Q: The target is holo-[acyl-carrier-protein] synthase from Pseudomonadota.

Target sequence: MTILGIGTDIVEIARLAATLQRHPKRFPERILHPNELERFASQANPIAWLAKRFATKEALAKALGTGIGKEVRLQEIETTHDPRGKPLLQLHGVTLTTATAMGVTSCQLSVADERTHALAFVILVGI

Starting minibinder: SAEEELARELQDVAFKIARRMIRGLREEGDKGKERRLINLMVRLIAPLLNLSRREVRRALNLPQ

A: All structures and binding effects here are computed predictions that would need confirming by experiment.

Q: The binder's N50 sits in a loop, with no steady target contact. Does N50->D make a better binder?

A: No, it is predicted to be no different, so the start remains the incumbent. D50 has no steady partner either, which probably explains why the added charge matters little.

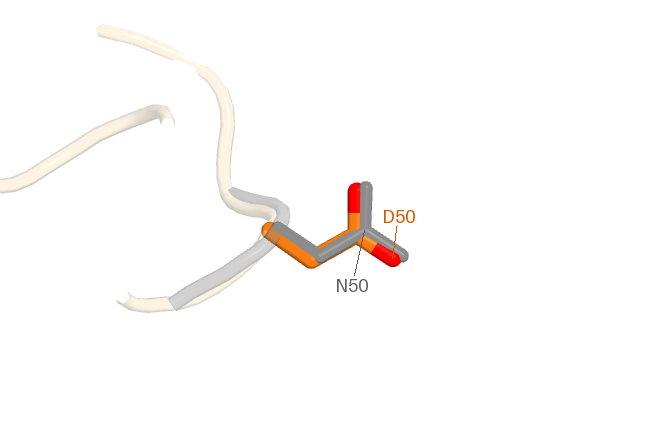
N50->D, with the old side chain gray and the new one orange; target residues, blue in close-ups, are too distant to appear here. Each close-up shows one of several predicted models, with close polar atoms joined by dashes; the discussion ignores those that don't recur across predictions.

Q: E9, in the binder's first helix, only grazes target T2 and I3. How would E9->Q fare?

A: Likely far better, and it becomes the incumbent. Q9 hydrogen-bonds to target T2 and packs against I3. A neutral amide can both donate and accept hydrogen bonds, and probably settles beside a hydrophobic side chain more easily than a carboxylate does.

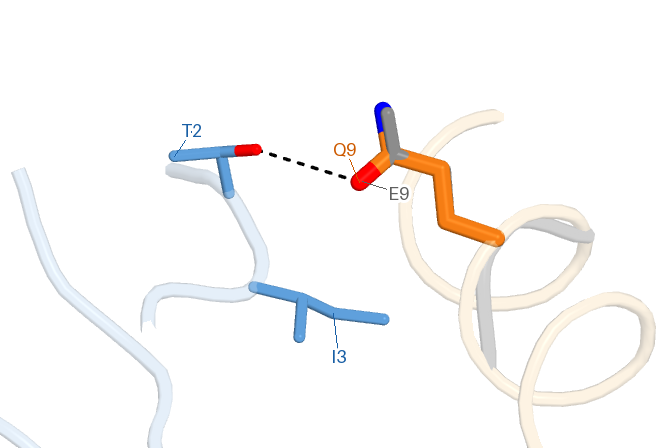
E9->Q beside target T2 and I3.

Q: Binder I17, in the first helix, rests on target I6 and F121. L40, in the second, lies against target A112, D113, E114 and L119. Does I17->V + L40->D gain or lose affinity?

A: It loses a great deal of predicted affinity, and neither mutation is kept. No reliable bound arrangement emerges. Putting aspartate beside two acidic target residues while removing hydrophobic packing is a plausible cause, though this round cannot separate the mutations.

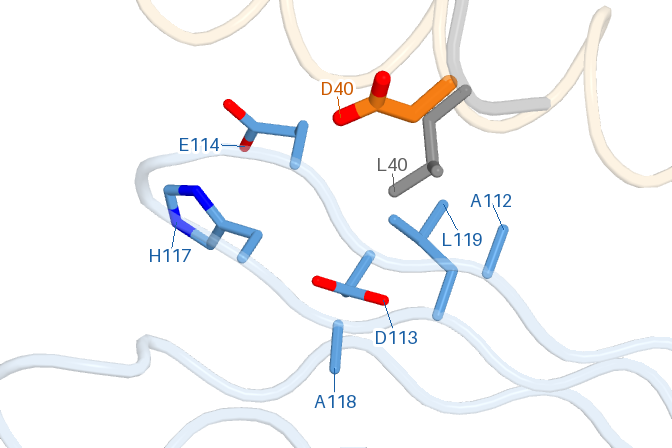
L40->D with target A112, D113, E114, H117, A118 and L119.

Q: K33, in the binder's second helix, touches target H117. Does K33->Y hurt binding?

A: Yes, modelled binding suffers badly, so lysine stays. Y33 still touches H117, while binder R36, M41 and L44 lose packing against target E114, F121 and A112, respectively. The bulky ring may shift how the helix sits.

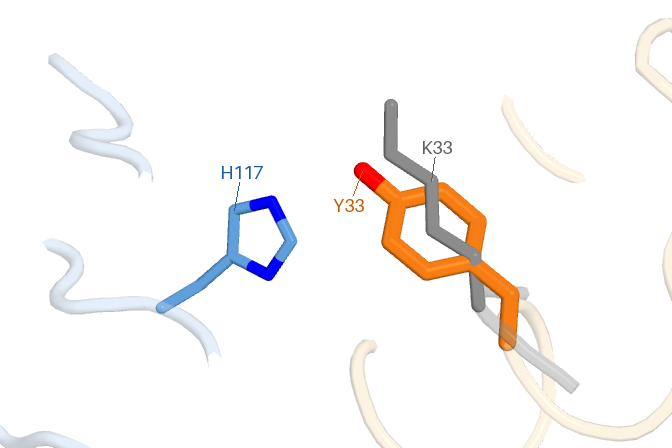
K33->Y beside target H117.

Q: Binder Q9 hydrogen-bonds to target T2 and leans on I3. Does Q9->L improve the binder?

A: No, it is predicted to be worse, and glutamine stays. L9 packs against target M1 and I3, but its side chain cannot hydrogen-bond. The nonpolar contact apparently fails to replace what the amide offers.

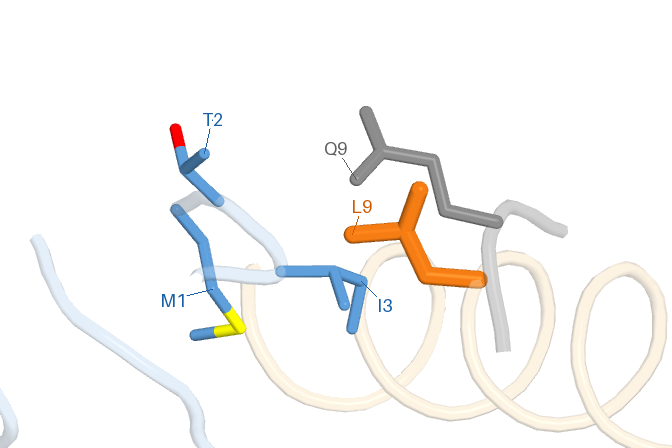
Q9->L with target M1, T2 and I3.

Q: Binder L40 covers target A112, D113, E114 and L119. Were the binder to carry L40->I, how would it compare with the incumbent?

A: Likely far worse, so it is dropped. I40 reaches the same residues, but binder M21 and M41 both lose touch with target F121. Isoleucine branches closer to the backbone than leucine, and that shape may disturb the surrounding packing.

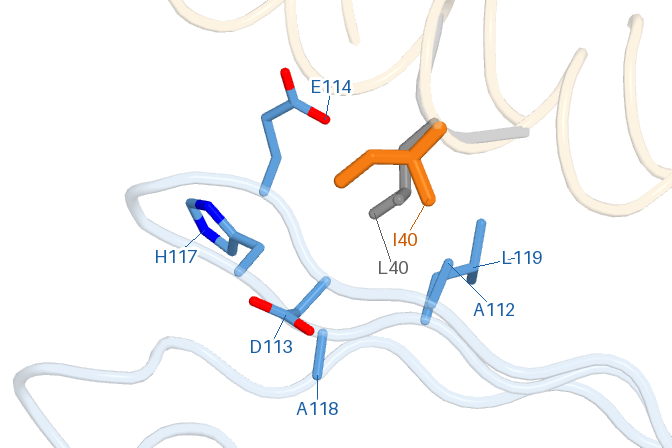
L40->I among target A112, D113, E114, H117, A118 and L119.

Q: The binder's loop residue N61 has no lasting contact with the target. Does N61->D gain or lose affinity?

A: Neither; predicted affinity is about the same, and the incumbent stands. D61 also finds no steady partner, suggesting that this position contributes little to the interface.

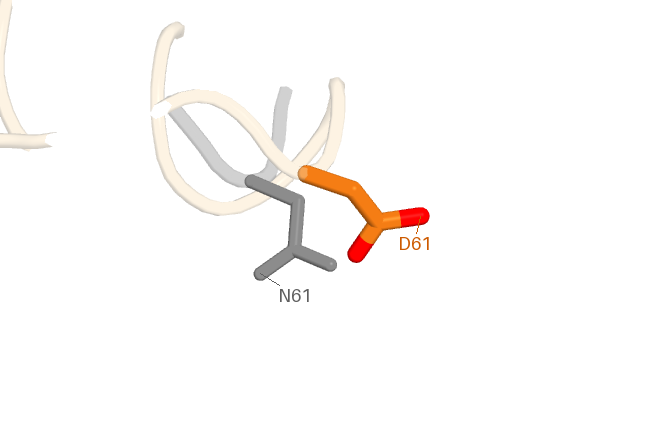
N61->D, with no target residue near enough to draw.

Q: R36, in the binder's second helix, packs against target E114, forms a salt bridge with it and hydrogen-bonds to T116, while lying near the like-charged R115. Does R36->Y hurt binding?

A: Yes, severely in the prediction, so arginine stays. Y36 lies against target E114 and R115 without the salt bridge or hydrogen bond. Binder R43 picks up a salt bridge to E114, apparently too little compensation. The polar contacts of R36 seem to outweigh any repulsion from R115.

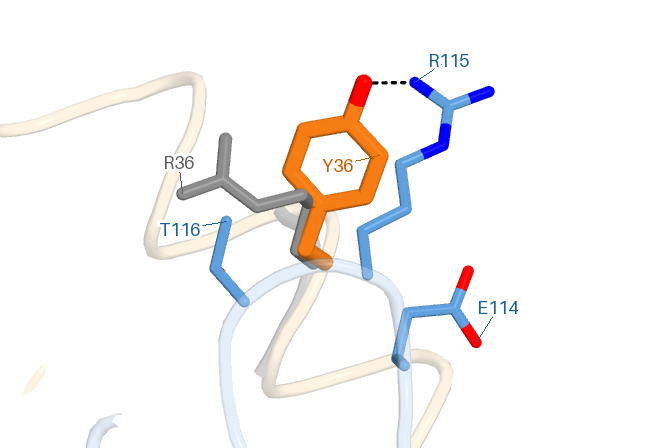
R36->Y with target E114, R115 and T116.

Q: I45, also in the binder's second helix, rests on target F121. Does I45->L make a better binder?

A: Yes, it is predicted to, and it joins Q9 in the incumbent. L45 rests on the same ring, so the contacts do not explain the gain. Leucine's greater preference for helices might contribute.

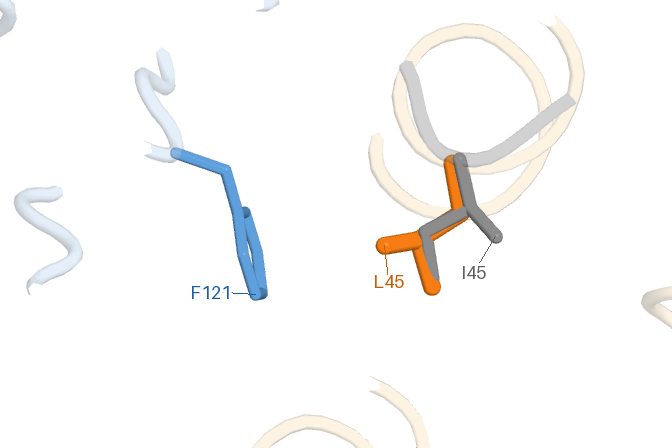
I45->L beside target F121.

Q: Binder L40 still spans target A112, D113, E114 and L119. How would L40->V fare?

A: Likely far worse than the incumbent, which keeps leucine. V40 holds only target E114 and L119, and binder L48 loses contact with target F121. Valine seems too short and, like isoleucine, may branch too near the backbone for this site.

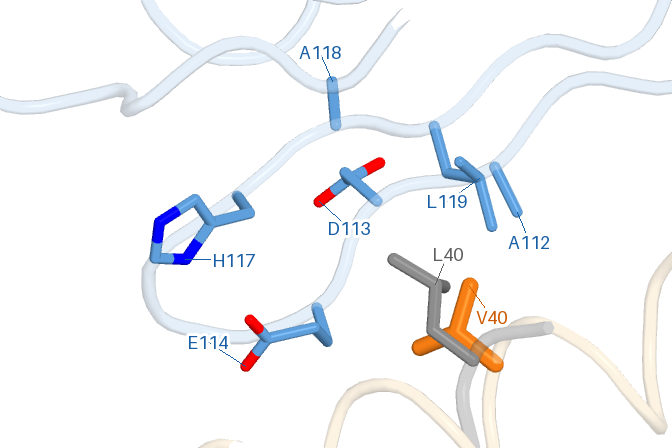
L40->V with target A112, D113, E114, H117, A118 and L119.

Q: With L45 in place, binder Q9 still hydrogen-bonds to target T2. Does Q9->L gain or lose affinity in this setting?

A: It loses predicted affinity, this time by a wide margin, and is dropped. L9 merely brushes target I3, so it seems to give up the polar contact for almost no packing.

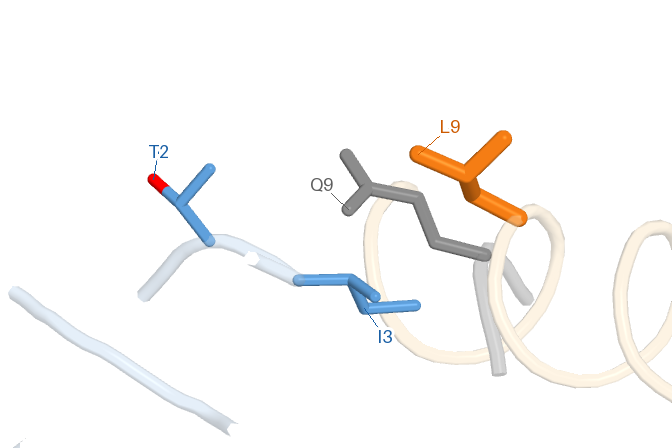
Q9->L beside target T2 and I3.

Q: L37, in the binder's second helix, nestles against target I10 and H117. Does L37->N hurt binding?

A: Yes, computed binding is far worse, and leucine stays. The variant cannot be placed on the target with confidence, so its contacts are unknown. A shorter, polar side chain is probably a poor partner for the isoleucine and histidine ring there.

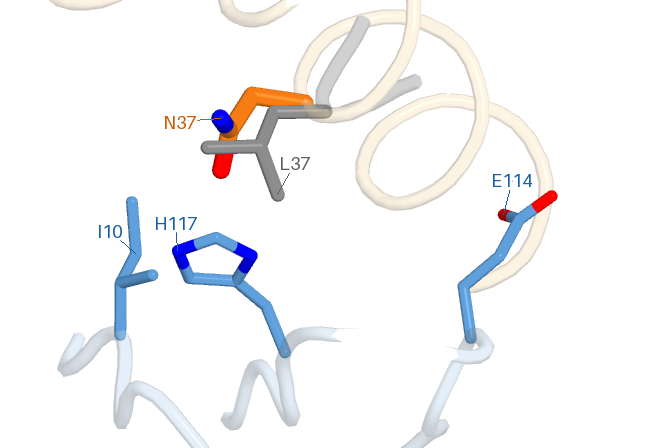
L37->N with target I10, E114 and H117.

Q: L44, on the same binder helix, has a backbone hydrogen bond to target S110 and packs against S110, V111, L119 and F121. Does L44->V make a better binder?

A: Yes, a far better one by prediction, and it becomes the incumbent. V44 keeps those contacts and adds target A112, while binder L40 reaches target H117. The smaller side chain may let the helix settle closer to the target's strands. The gain comes even though binder Q9 loses its bond to target T2 and binder K33 leaves H117, so neither contact appears indispensable.

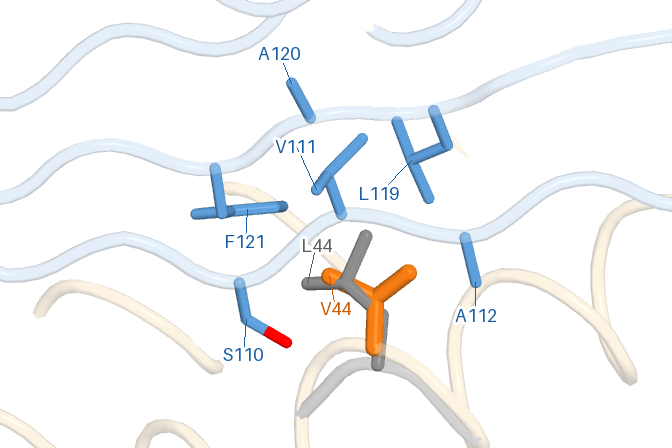
L44->V among target S110, V111, A112, L119, A120 and F121.

Q: Binder L37 now touches target H117, and binder L45 touches target F121. How would L37->P + L45->G fare?

A: Likely far worse, and both are discarded. No trustworthy complex is predicted. Proline and glycine each tend to destabilize helices, and both mutations remove a leucine from the interface, so either or both could be responsible.

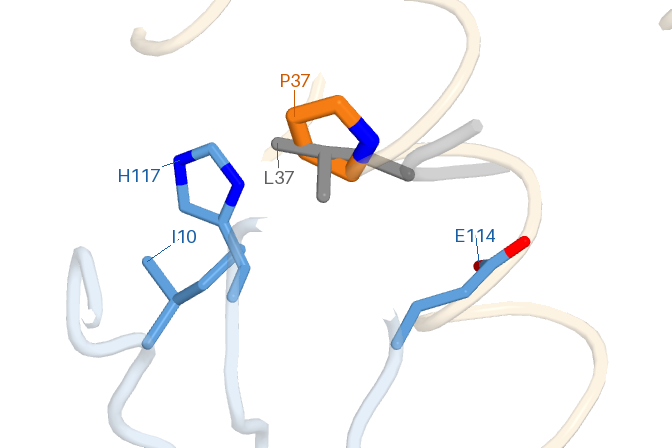
L37->P with target I10, E114 and H117.

Q: In the binder's first helix, L10 contacts target I3 and I123, and I17 contacts target I6 and F121. Does L10->M + I17->A gain or lose affinity?

A: It gains predicted affinity, and both mutations enter the incumbent. M10 packs against target Q108 and I123, while A17 only skims target I6, T8 and F121. Binder Q9 regains its hydrogen bond to target T2 and its packing against I3, and binder L6 reaches target M1. The helix may be seated more favorably, but neither mutation can be credited alone.

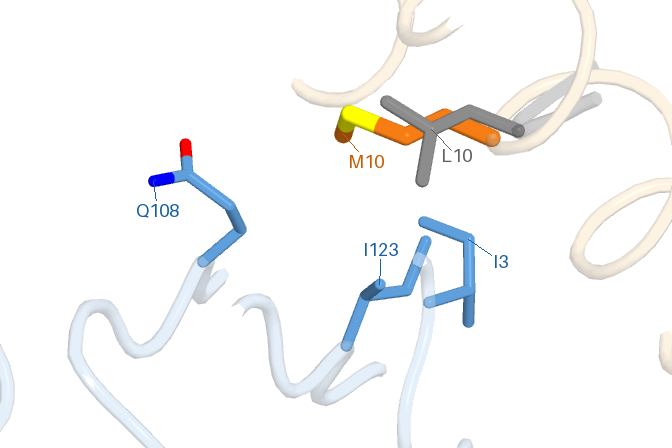
L10->M with target I3, Q108 and I123.

Q: D30 lies in a binder loop without a steady target contact. Does D30->I hurt binding?

A: Yes, expected binding falls sharply, so aspartate stays. I30 makes no steady contact either. Binder K33 gains a salt bridge to target E12, but binder Q9 loses its bond to target T2, and binder M21 leaves target I10. The effect is presumably indirect: aspartate may support the loop shape that positions the helices.

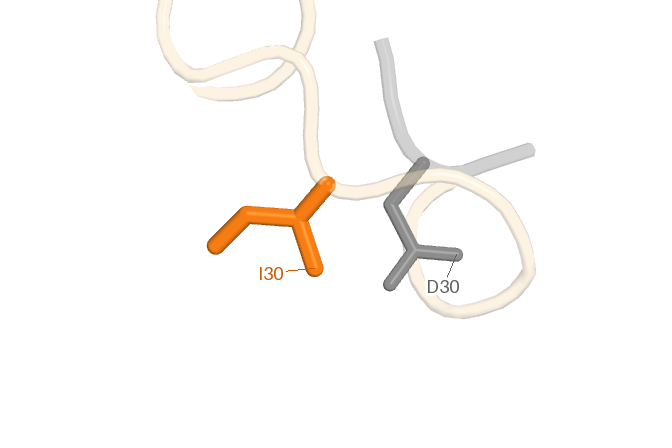
D30->I, with no target residue close enough to show.

Q: Binder A17 lightly brushes target I6, T8 and F121, while binder N61 has no steady partner. Does A17->V + N61->G make a better binder?

A: No, it is predicted to be about the same, and the incumbent stands. V17 packs against target I6 and F121, and G61 remains unengaged. Elsewhere, binder L48 gains target L109, while binder L6, V13 and M41 lose target M1, I3 and F121, respectively. These changes may roughly cancel. The tolerance of valine here also hints that L40->D is the main problem in its pairing with I17->V, though the backgrounds differ.

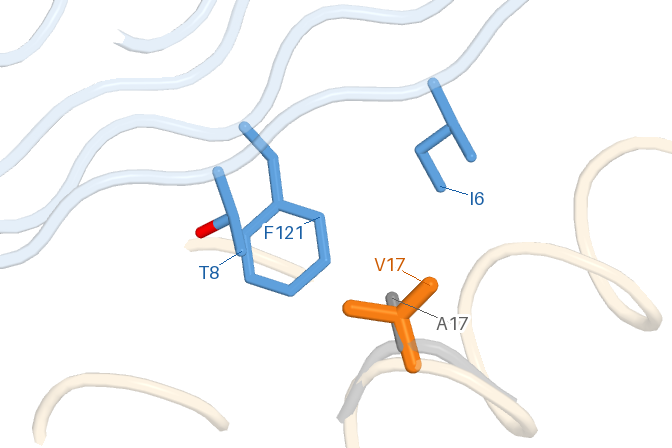
A17->V with target I6, T8 and F121.

Q: Which design is best overall?

A: The one carrying E9->Q + L10->M + I17->A + L44->V + I45->L. It is predicted to bind far better than the start, with a confidently modelled interface.

Its sequence: SAEEELARQMQDVAFKAARRMIRGLREEGDKGKERRLINLMVRVLAPLLNLSRREVRRALNLPQ

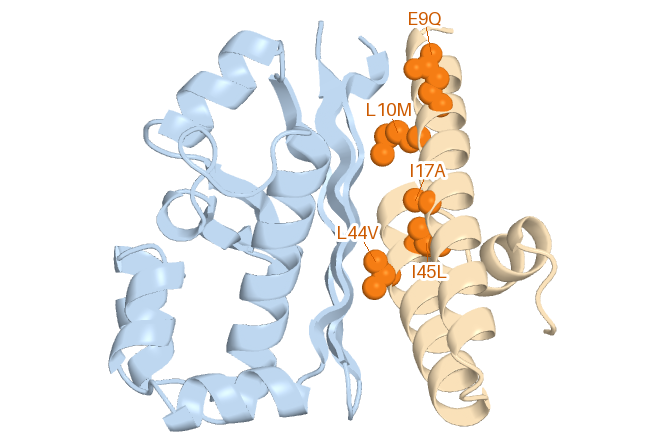
The whole final complex, with the target pale blue, the binder pale orange and side chains that differ from the start as orange spheres.

Q: What does this target want from a binder?

A: The predictions favor two helices laying well-fitted hydrophobic side chains across the target's strands. On the binder's second helix, that means leucine at 37 against target I10 and H117, leucine at 40 against the surface around target A112 and L119, compact valine at 44 over target S110 to A112, and leucine at 45 on target F121. Binder M21, M41 and L48 share that ring. On the first helix, L6, M10 and V13 cover the target's N-terminal residues and its I123 and V125, while binder position 17 can be small, at least alongside M10.

Around this core, the predictions favor polar binder residues: glutamine at 9 for target T2, arginine at 36 for target E114 and T116, lysine at 33 and aspartate at 30. Binder R43 adds a hydrogen bond to the backbone of target D113, and binder loop positions 50 and 61 tolerate the mutations tried.

They disfavor isoleucine or valine at 40, asparagine at 37, leucine at 9, tyrosine at 33 or 36, and isoleucine at 30. An acidic residue at 40, and proline or glycine within the second helix, also look worth avoiding, though that evidence comes only from paired mutations.